Nanobody variants against ependymin-related protein 1

An arginine on a loop of the target offered a binder both a positive charge and a long side chain to lie against, beside strands rich in aromatic and aliphatic residues. The target was ependymin-related protein 1 from Haliotis asinina, and the binder was a nanobody (VHH).

Target sequence: SICCPPKQFNSYQYVTFVNSTTTIRALYYIVYDGDNQRYLITGDRNNKQLVGTTKVIYDYKKRIAYSIDAKARTCSKFPVQGQFEDQENVCVPGGAEILGPLFYGYNQSRLNSQSYAYNTTSLDGSHHNVVTTVSEDDCVPIVICTITTGGPGGNSLYTVGYNDFYPGIKDITVFDIPPYCNA

Starting nanobody: QLQLVESGGGLVQPGGSLRLSCEASGFISFFDIDYWYRQAPGKQRELVAFIDDDGDTKYADSVKGRFTISRDNAKNTVYLQMNSLRPEDTAIYYCAKLGGLLDFMNIYWGKGTPVTVSS

Predicted complex (target, then binder):
């Protein structure tokens, strides 16, 4: 691969997804801990308020997913099947088309970036045209745009913007499982 | 990774009812959006119903009032209750989930369960 995002990070993700039946606009927060084969996501669809929403922790070493509502003090557990590597944040594949360096911002307030384009195909025959933009020096994701065509689910547009990206884990205790998740 | 298994299909007379189930494993979809699609022979796969993360539902016009989608999060299972079945409902029924943020919005499909409505 040309480059890979950090194996540990915190970030907001602003998501837009549109197909013939579904429209999603949402702000999510992810804490990704690849070194320990786990991650968590908080927020909901069309979320205007992240604090106090459901947190879902996926722990591939324990093979358990926890859906936690700290406000209601409720917890559901589900088995996790498959391998953590299936959930890896996507590296820029070797052979991606280089769209040249560009920058965000203006004058002296710049973030240098590099965009790449590539294609993938899912098992259902869907074709995905991906344009991904990362920070030039360290492959930090900035925005990913995917156009999907040719599959049984029809055409779609998916974009995700990464905001307030922080390499590493700010607060490891976000992965602590509350006592009320016990049986 | 994500595996979807449908059940409950079969042969039924017009006017009859069936309840389809879709059990998921491997992860909770971050968007928690579940679909039922169907595909009749020689036709394109079409949406039948969906349920979003708020529990709001939508239906194709051809099934509205006859079919009901529901979800049991504790069992990680999605249901399609099909009432007042008609011969034109004959199809293979597929459950599907919208993929999470890490897999870039792929739709994950079950293997399908056949439903035949005929006398």
């Amino acid at each position: 691969s040309i480059c890979c995002p950090p194996k540990q990070f915190n970030s907001y993700q602003y998501v837009t997804f549109v197909n013939s039946t579904t429209t999603i606009r949402a702000l999510y927060y992810i804490v990704y801990d690849g070194d320990n084969q786990r991650y968590l996501i908080t927020g909901d669809r069309n979320n205007k308020q992240l604090v106090g929403t459901t947190k879902v922790i996926y722990d591939y070493k324990k093979r358990i997913a926890y859906s936690i509502d700290a406000k209601a003090r409720t917890c559901s557990k589900f088995p996790v099947q498959g391998q953590f590597e299936d959930q890896e944040n996507v590296c820029v594949p070797g052979g991606a088309e280089i769209l040249g360096p560009l920058f965000y911002g203006y004058n002296q307030s710049r973030l240098n970036s590099q965009s790449y384009a590539y294609n993938t195909t899912s098992l259902d025959g869907s074709h995905h045209n991906v344009v991904t933009t990362v920070s030039e020096d360290d492959c930090v994701p900035i925005v990913i745009c995917t156009i999907t065509t040719g599959g049984p689910g029809g055409n779609s547009l998916y974009t995700v913007g990464y905001n307030d990206f922080y390499p590493g884990i700010k607060d490891i205790t976000v992965f602590d499982i509350p006592p009320y998740c016990n049986a | 990774q994500l595996q979807l298994v449908e059940s409950g299909g079969g042969l039924v007379q017009p006017g009859g009812s069936l309840r389809l189930s879709c059990e998921a494993s491997g992860f909770i979809s971050f968007f928690d959006i579940d679909y039922w699609y169907r595909q009749a022979p020689g036709k394109q796969r079409e949406l039948v119903a969906f349920i979003d993360d708020d529990g709001d539902t939508k239906y194709a016009d051809s099934v509205k009032g006859r079919f009901t989608i529901s979800r049991d999060n504790a069992k990680n299972t999605v249901y399609l209750q099909m009432n007042s079945l008609r011969p034109e409902d004959t199809a293979i029924y597929y459950c599907a989930k919208l993929g999470g943020l890490l897999d870039f919005m792929n739709i994950y499909w079950g293997k399908g369960t056949p439903v035949t409505v005929s006398s």

All structures here were computed, and the verdicts came from predicted interface scores, not from measured affinities. Numbering runs sequentially along each chain, with no antibody scheme.

In the starting model that arginine, target R45, formed a salt bridge with binder D52 in CDR2. In CDR1, I28 lay against target Y58 and F78, F30 against target I41, and F31 against target I24 and Y28. CDR3 reached target F17 and Y158. Each mutant was built on the best design so far, called the baseline, and compared with it.

1. I33E in CDR1 and L101R in CDR3 were together predicted to be damaging. Binder E33 kept the contact with target I24 and added a salt bridge to target R45, while position 101 retained its backbone hydrogen bond to target Y158. However, the nanobody shifted, and its framework lost contacts with target P152 and D124, which may have outweighed the new charge pair.

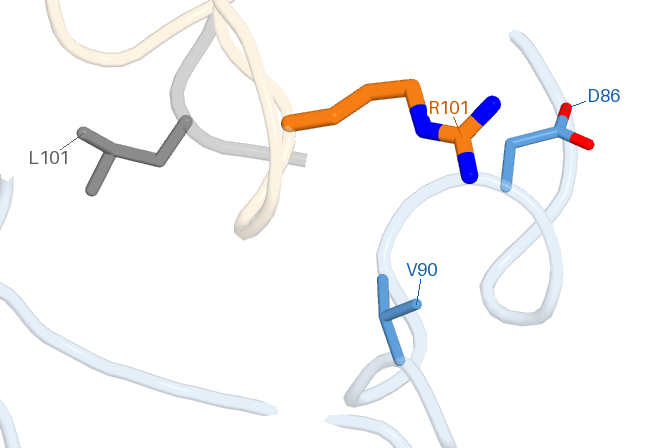
L101R near target D86 and V90, with the old binder laid onto the new pose, the old side chain gray, the new one orange and target residues blue. In every panel, a dashed line is a polar contact in that particular model; only those that persist from model to model count as bonds in the text.

2. G26N in CDR1 with L102I in CDR3 was predicted to be tolerated, and the baseline stayed. Both positions had only grazed the target; now N26 rested on target P79 and Q81, and I102 on target I30, Y39 and Q87. The pose moved and binder D52 lost its salt bridge, possibly cancelling these gains.

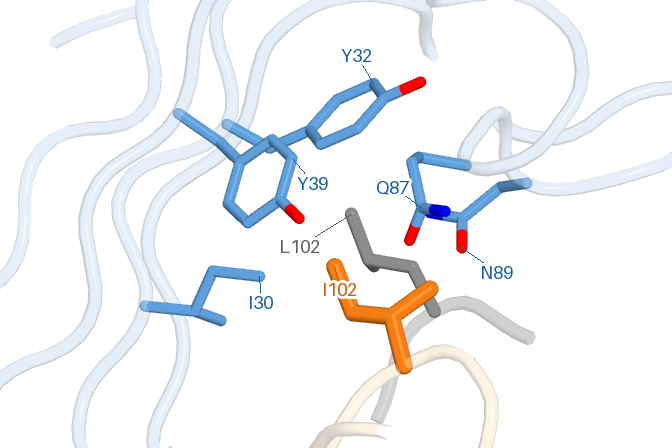
L102I among target I30, Y32, Y39 and Q87.

3. I28M and I33V in CDR1, with D52W in CDR2, scored about level with the baseline and were not kept. In an altered pose, the longer M28 added target V56 and S67 to its neighbours, whereas the shorter V33 let go of target I24. Binder W52 covered target I24 and R45 but could not form the salt bridge, an apparently even trade.

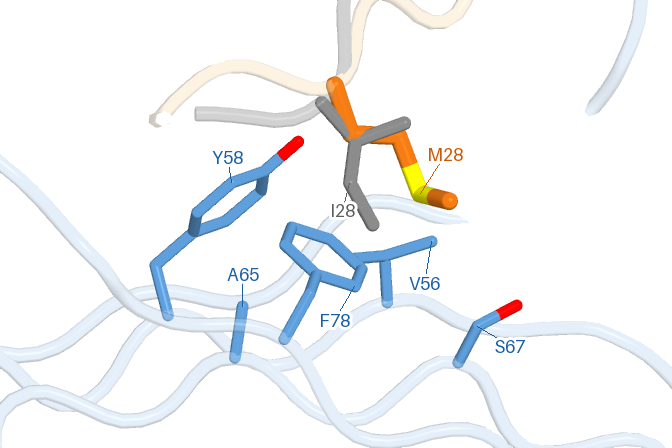
I28M beside target V56, Y58, S67 and F78.

4. With F30A and Y35H in CDR1 and I107Y in CDR3, the score was essentially unchanged, so the baseline stood. Position 30 exchanged packing against target I41 for a backbone hydrogen bond to target Y58, and position 35 lost its hydrogen bond to target T22. Binder Y107 perhaps compensated, bonding to target N19 and leaning on G153, which isoleucine had only brushed.

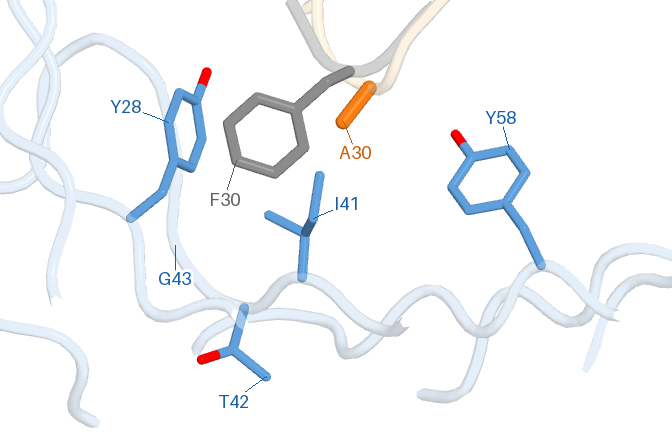
F30A near target Y28, I41 and Y58.

5. When F30A was paired with I107H, the modelled interface deteriorated. Binder A30 again left target I41, meeting V56 and Y58 instead, but H107 stayed as peripheral as isoleucine. The nanobody moved, and its Y35 lost the bond to target T22. Comparison with the previous mutant suggested that tyrosine served better than histidine at 107, although position 35 also differed.

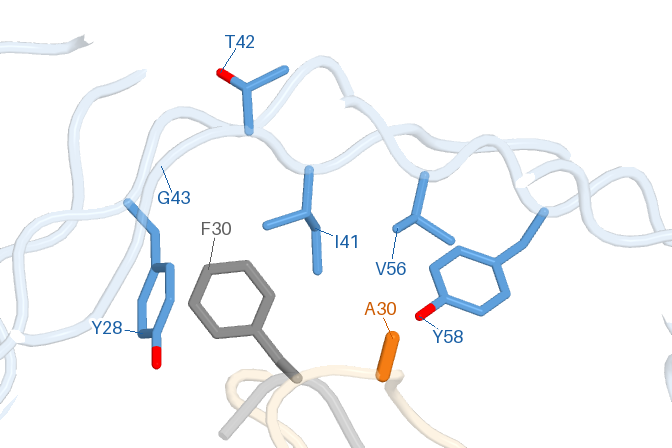
F30A with target I41, V56 and Y58.

6. The CDR1 pair F30S and I33F was inferior by the score. Binder S30 still touched target I41, and F33 spread from target I24 onto T22 and R45, while a change of pose parted binder I28 from target Y58. The contacts did not clearly explain the result, though serine offers much less nonpolar surface than phenylalanine.

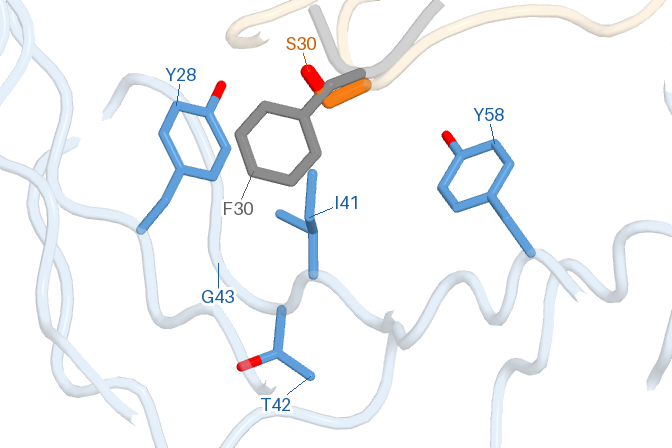
F30S next to target Y28, I41 and G43.

7. Y35N, D52W and N106Y, one in each CDR, were expected to reduce affinity. Binder N35 lost the hydrogen bond to target T22, and W52 touched target R45 without a salt bridge. Binder Y106 replaced hydrogen bonds to target S122 and H128 with packing on S122 and D124. These polar losses probably mattered, as may the departure of binder M105 from target F17 and Y158 when the pose shifted.

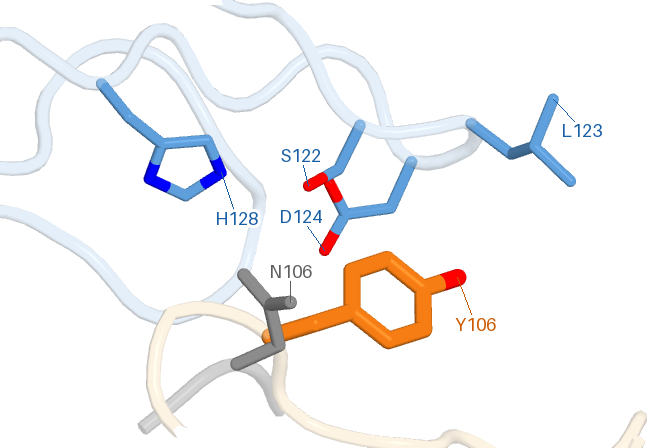
N106Y beside target S122, D124 and H128.

8. I33E, combined with D103N and F104S in CDR3, was predicted to be advantageous and gave a new baseline. Binder D103 had lacked a stable partner, whereas N103 lay against target I144 and Y162 and hydrogen-bonded to the latter. A neutral amide plausibly suited this largely nonpolar patch better than a charge. Binder E33 moved from target I24 to T22, S104 remained marginal, and the L102 backbone gained bonds to target Q13 and E88. No edit could be credited alone.

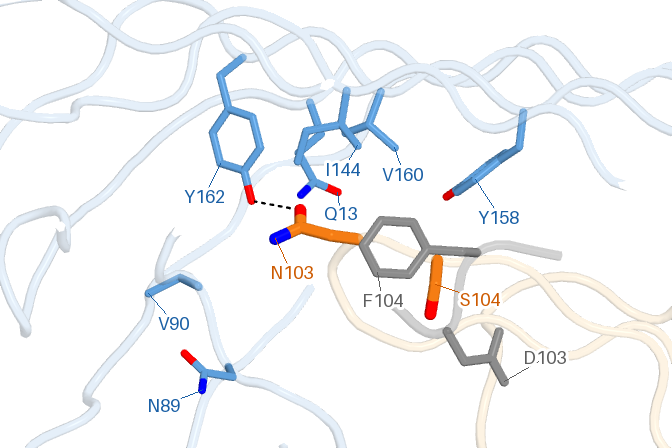
D103N and F104S near target I144, Y158 and Y162, with the old binder laid onto the new pose.

9. On adding I28M in CDR1 and G100D and L101R in CDR3, the modelled interface improved, and all three were carried forward. Binder D100 hydrogen-bonded to target Y28, where glycine had made no lasting contact. Binder L101 had rested on target Q87 and E88, and arginine now formed a salt bridge with E88, seemingly a better match for that polar surface. Position 28 only skimmed target Y58 before and after. Elsewhere, binder D32 paired with target R45.

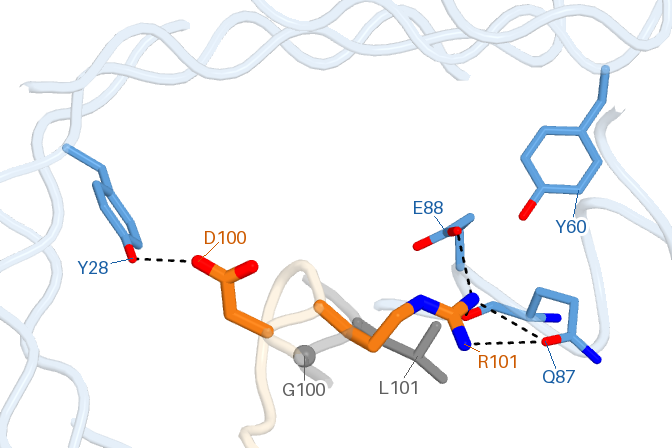
L101R and G100D with target Y28, Q87 and E88.

10. The mutant bearing F50H in CDR2 and L102I in CDR3 was superior by the score and became the baseline. Binder F50 had simply leaned on target T21, while histidine hydrogen-bonded to both T21 and T22. Binder I102 kept target Q13, I30 and Y32, traded Y39 for E88 and V90, and bonded to E88 through its backbone. L102I had also appeared in the neutral second mutant, so the benefit may have come from H50 or from the remodelled CDR3.

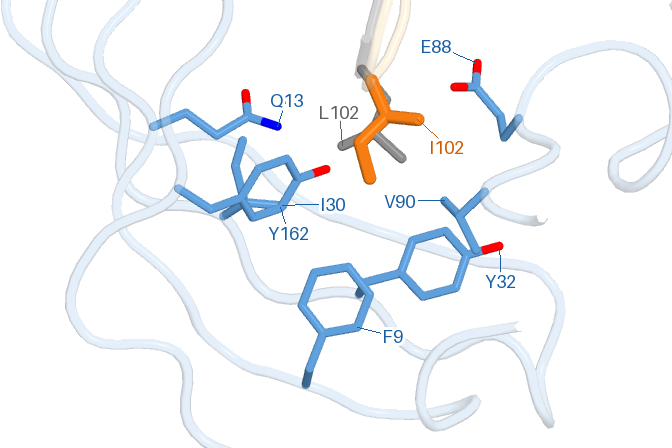
L102I among target Q13, I30, Y32, E88 and V90.

11. F27L in CDR1 and N106G in CDR3 were expected to enhance affinity, and both entered the baseline. Binder F27 had lain against target Y58 alone, whereas leucine settled among target V56, Y58, A65 and F78, suggesting a better fit for a branched side chain. Position 106 had little contact before or after. Glycine may have let the loop relax, since binder S104 gained a backbone hydrogen bond to target Y158.

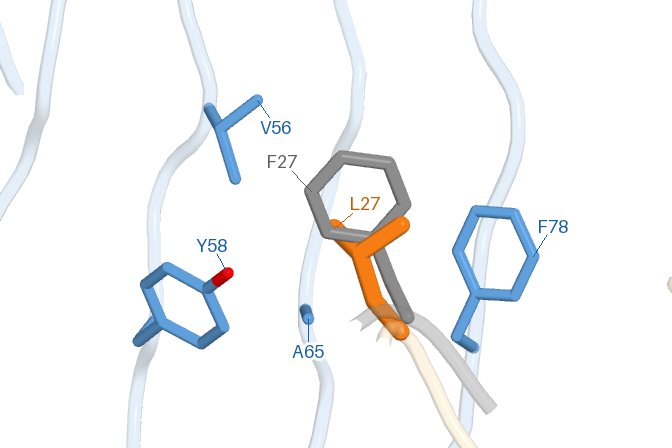
F27L with target V56, Y58, A65 and F78.

12. L27F, R101L and S104F, which restored three starting residues, were predicted to be damaging. Binder F27 withdrew from the hydrophobic patch that leucine had occupied, and L101 lost arginine's contact with target Q87. Binder F104 kept the backbone bond to target Y158 and reached H128. Although binder M28 moved onto target V56 and Y58, binder F30 and F31 lost target R45, so a less well seated CDR1 was a plausible cause.

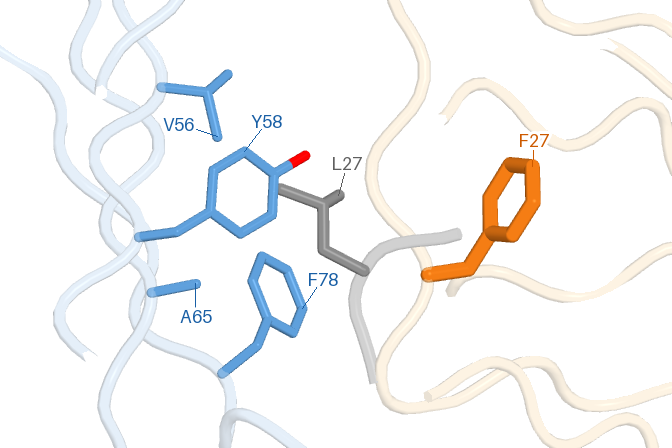
L27F with target V56, Y58, A65 and F78.

13. With F30L in CDR1 and S104G and M105F in CDR3, the modelled interface deteriorated sharply. Binder L30 held on to target R45 but no longer reached I41, T42 or V56. Binder G104 lost the backbone bond to target Y158, and F105 gave up methionine's contacts with target F17 and I24. The pose also shifted. Thinner packing across the strands by both loops was the likely reason.

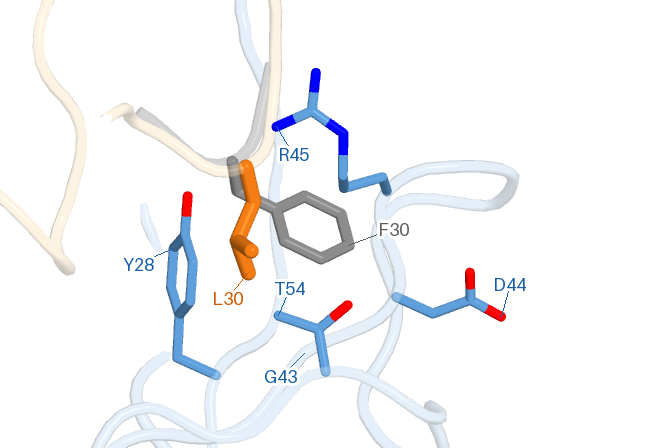
F30L near target Y28, G43, R45 and T54, with the old binder laid onto the new pose.

14. The CDR3 edits R101N, S104F and I107K gave a mutant far inferior by the score. Position 101 moved from target Q87 to E88, and F104 met target H128, this time without the bond to Y158. Binder K107 exchanged isoleucine's packing on target F17 for a hydrogen bond to the backbone of target G153, probably a poor substitute. Binder L27 also lost target Y58 and A65, so the disturbance seemed to extend to CDR1.

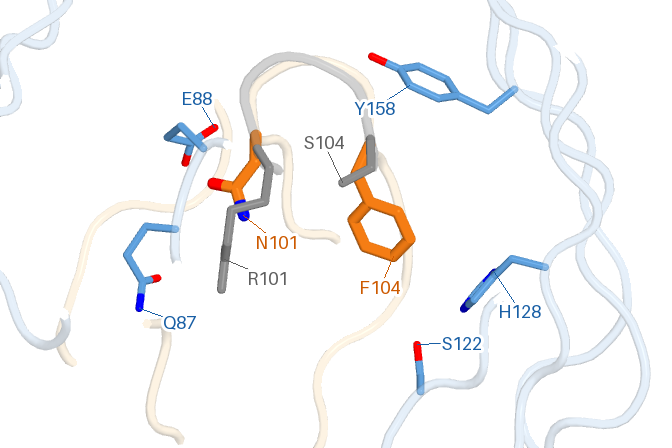
R101N and S104F near target Q87, E88, H128 and Y158.

The best design overall was the eleventh mutant, which scored far above the start and had a confidently predicted interface. It carried F27L, I28M, I33E, F50H, G100D, L101R, L102I, D103N, F104S and N106G.

Final nanobody: QLQLVESGGGLVQPGGSLRLSCEASGLMSFFDEDYWYRQAPGKQRELVAHIDDDGDTKYADSVKGRFTISRDNAKNTVYLQMNSLRPEDTAIYYCAKLGDRINSMGIYWGKGTPVTVSS

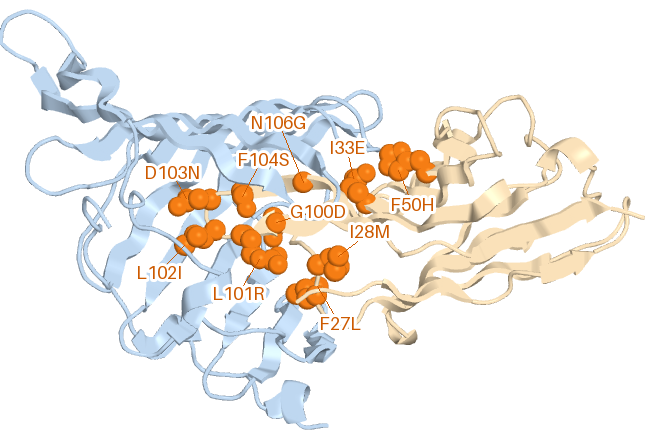
The whole final complex, with the target pale blue, the binder pale orange and side chains that differ from the start as orange spheres.

Because edits always came in groups, the preferences of single positions remained inferences. In CDR1, the predictions favored hydrophobic cover for the target's strands: leucine at 27 for the patch around target Y58 and F78, phenylalanine at 30 spanning target Y28, I41, R45 and V56, and phenylalanine at 31 over target I24 and A26. Acidic residues at binder 32 and 53 paired with target R45, and binder Y35 hydrogen-bonded to target T22.

In CDR3, they favored a mixture of polar and nonpolar groups: aspartate at 100 for target Y28, arginine at 101 near target Q87 and E88, isoleucine at 102 against target I30, Y32 and V90, and neutral asparagine at 103 for target Y162. Serine at 104 and glycine at 106 flanked a flexible M105, which joined binder L98 and I107 around target F17.

The predictions argued against combinations that put aromatic rings at binder 27, 104 or 105, or lysine at 107. No mutant that shrank binder F30 or replaced Y35 came out ahead, and neither did any that gained its new contacts in a shifted pose.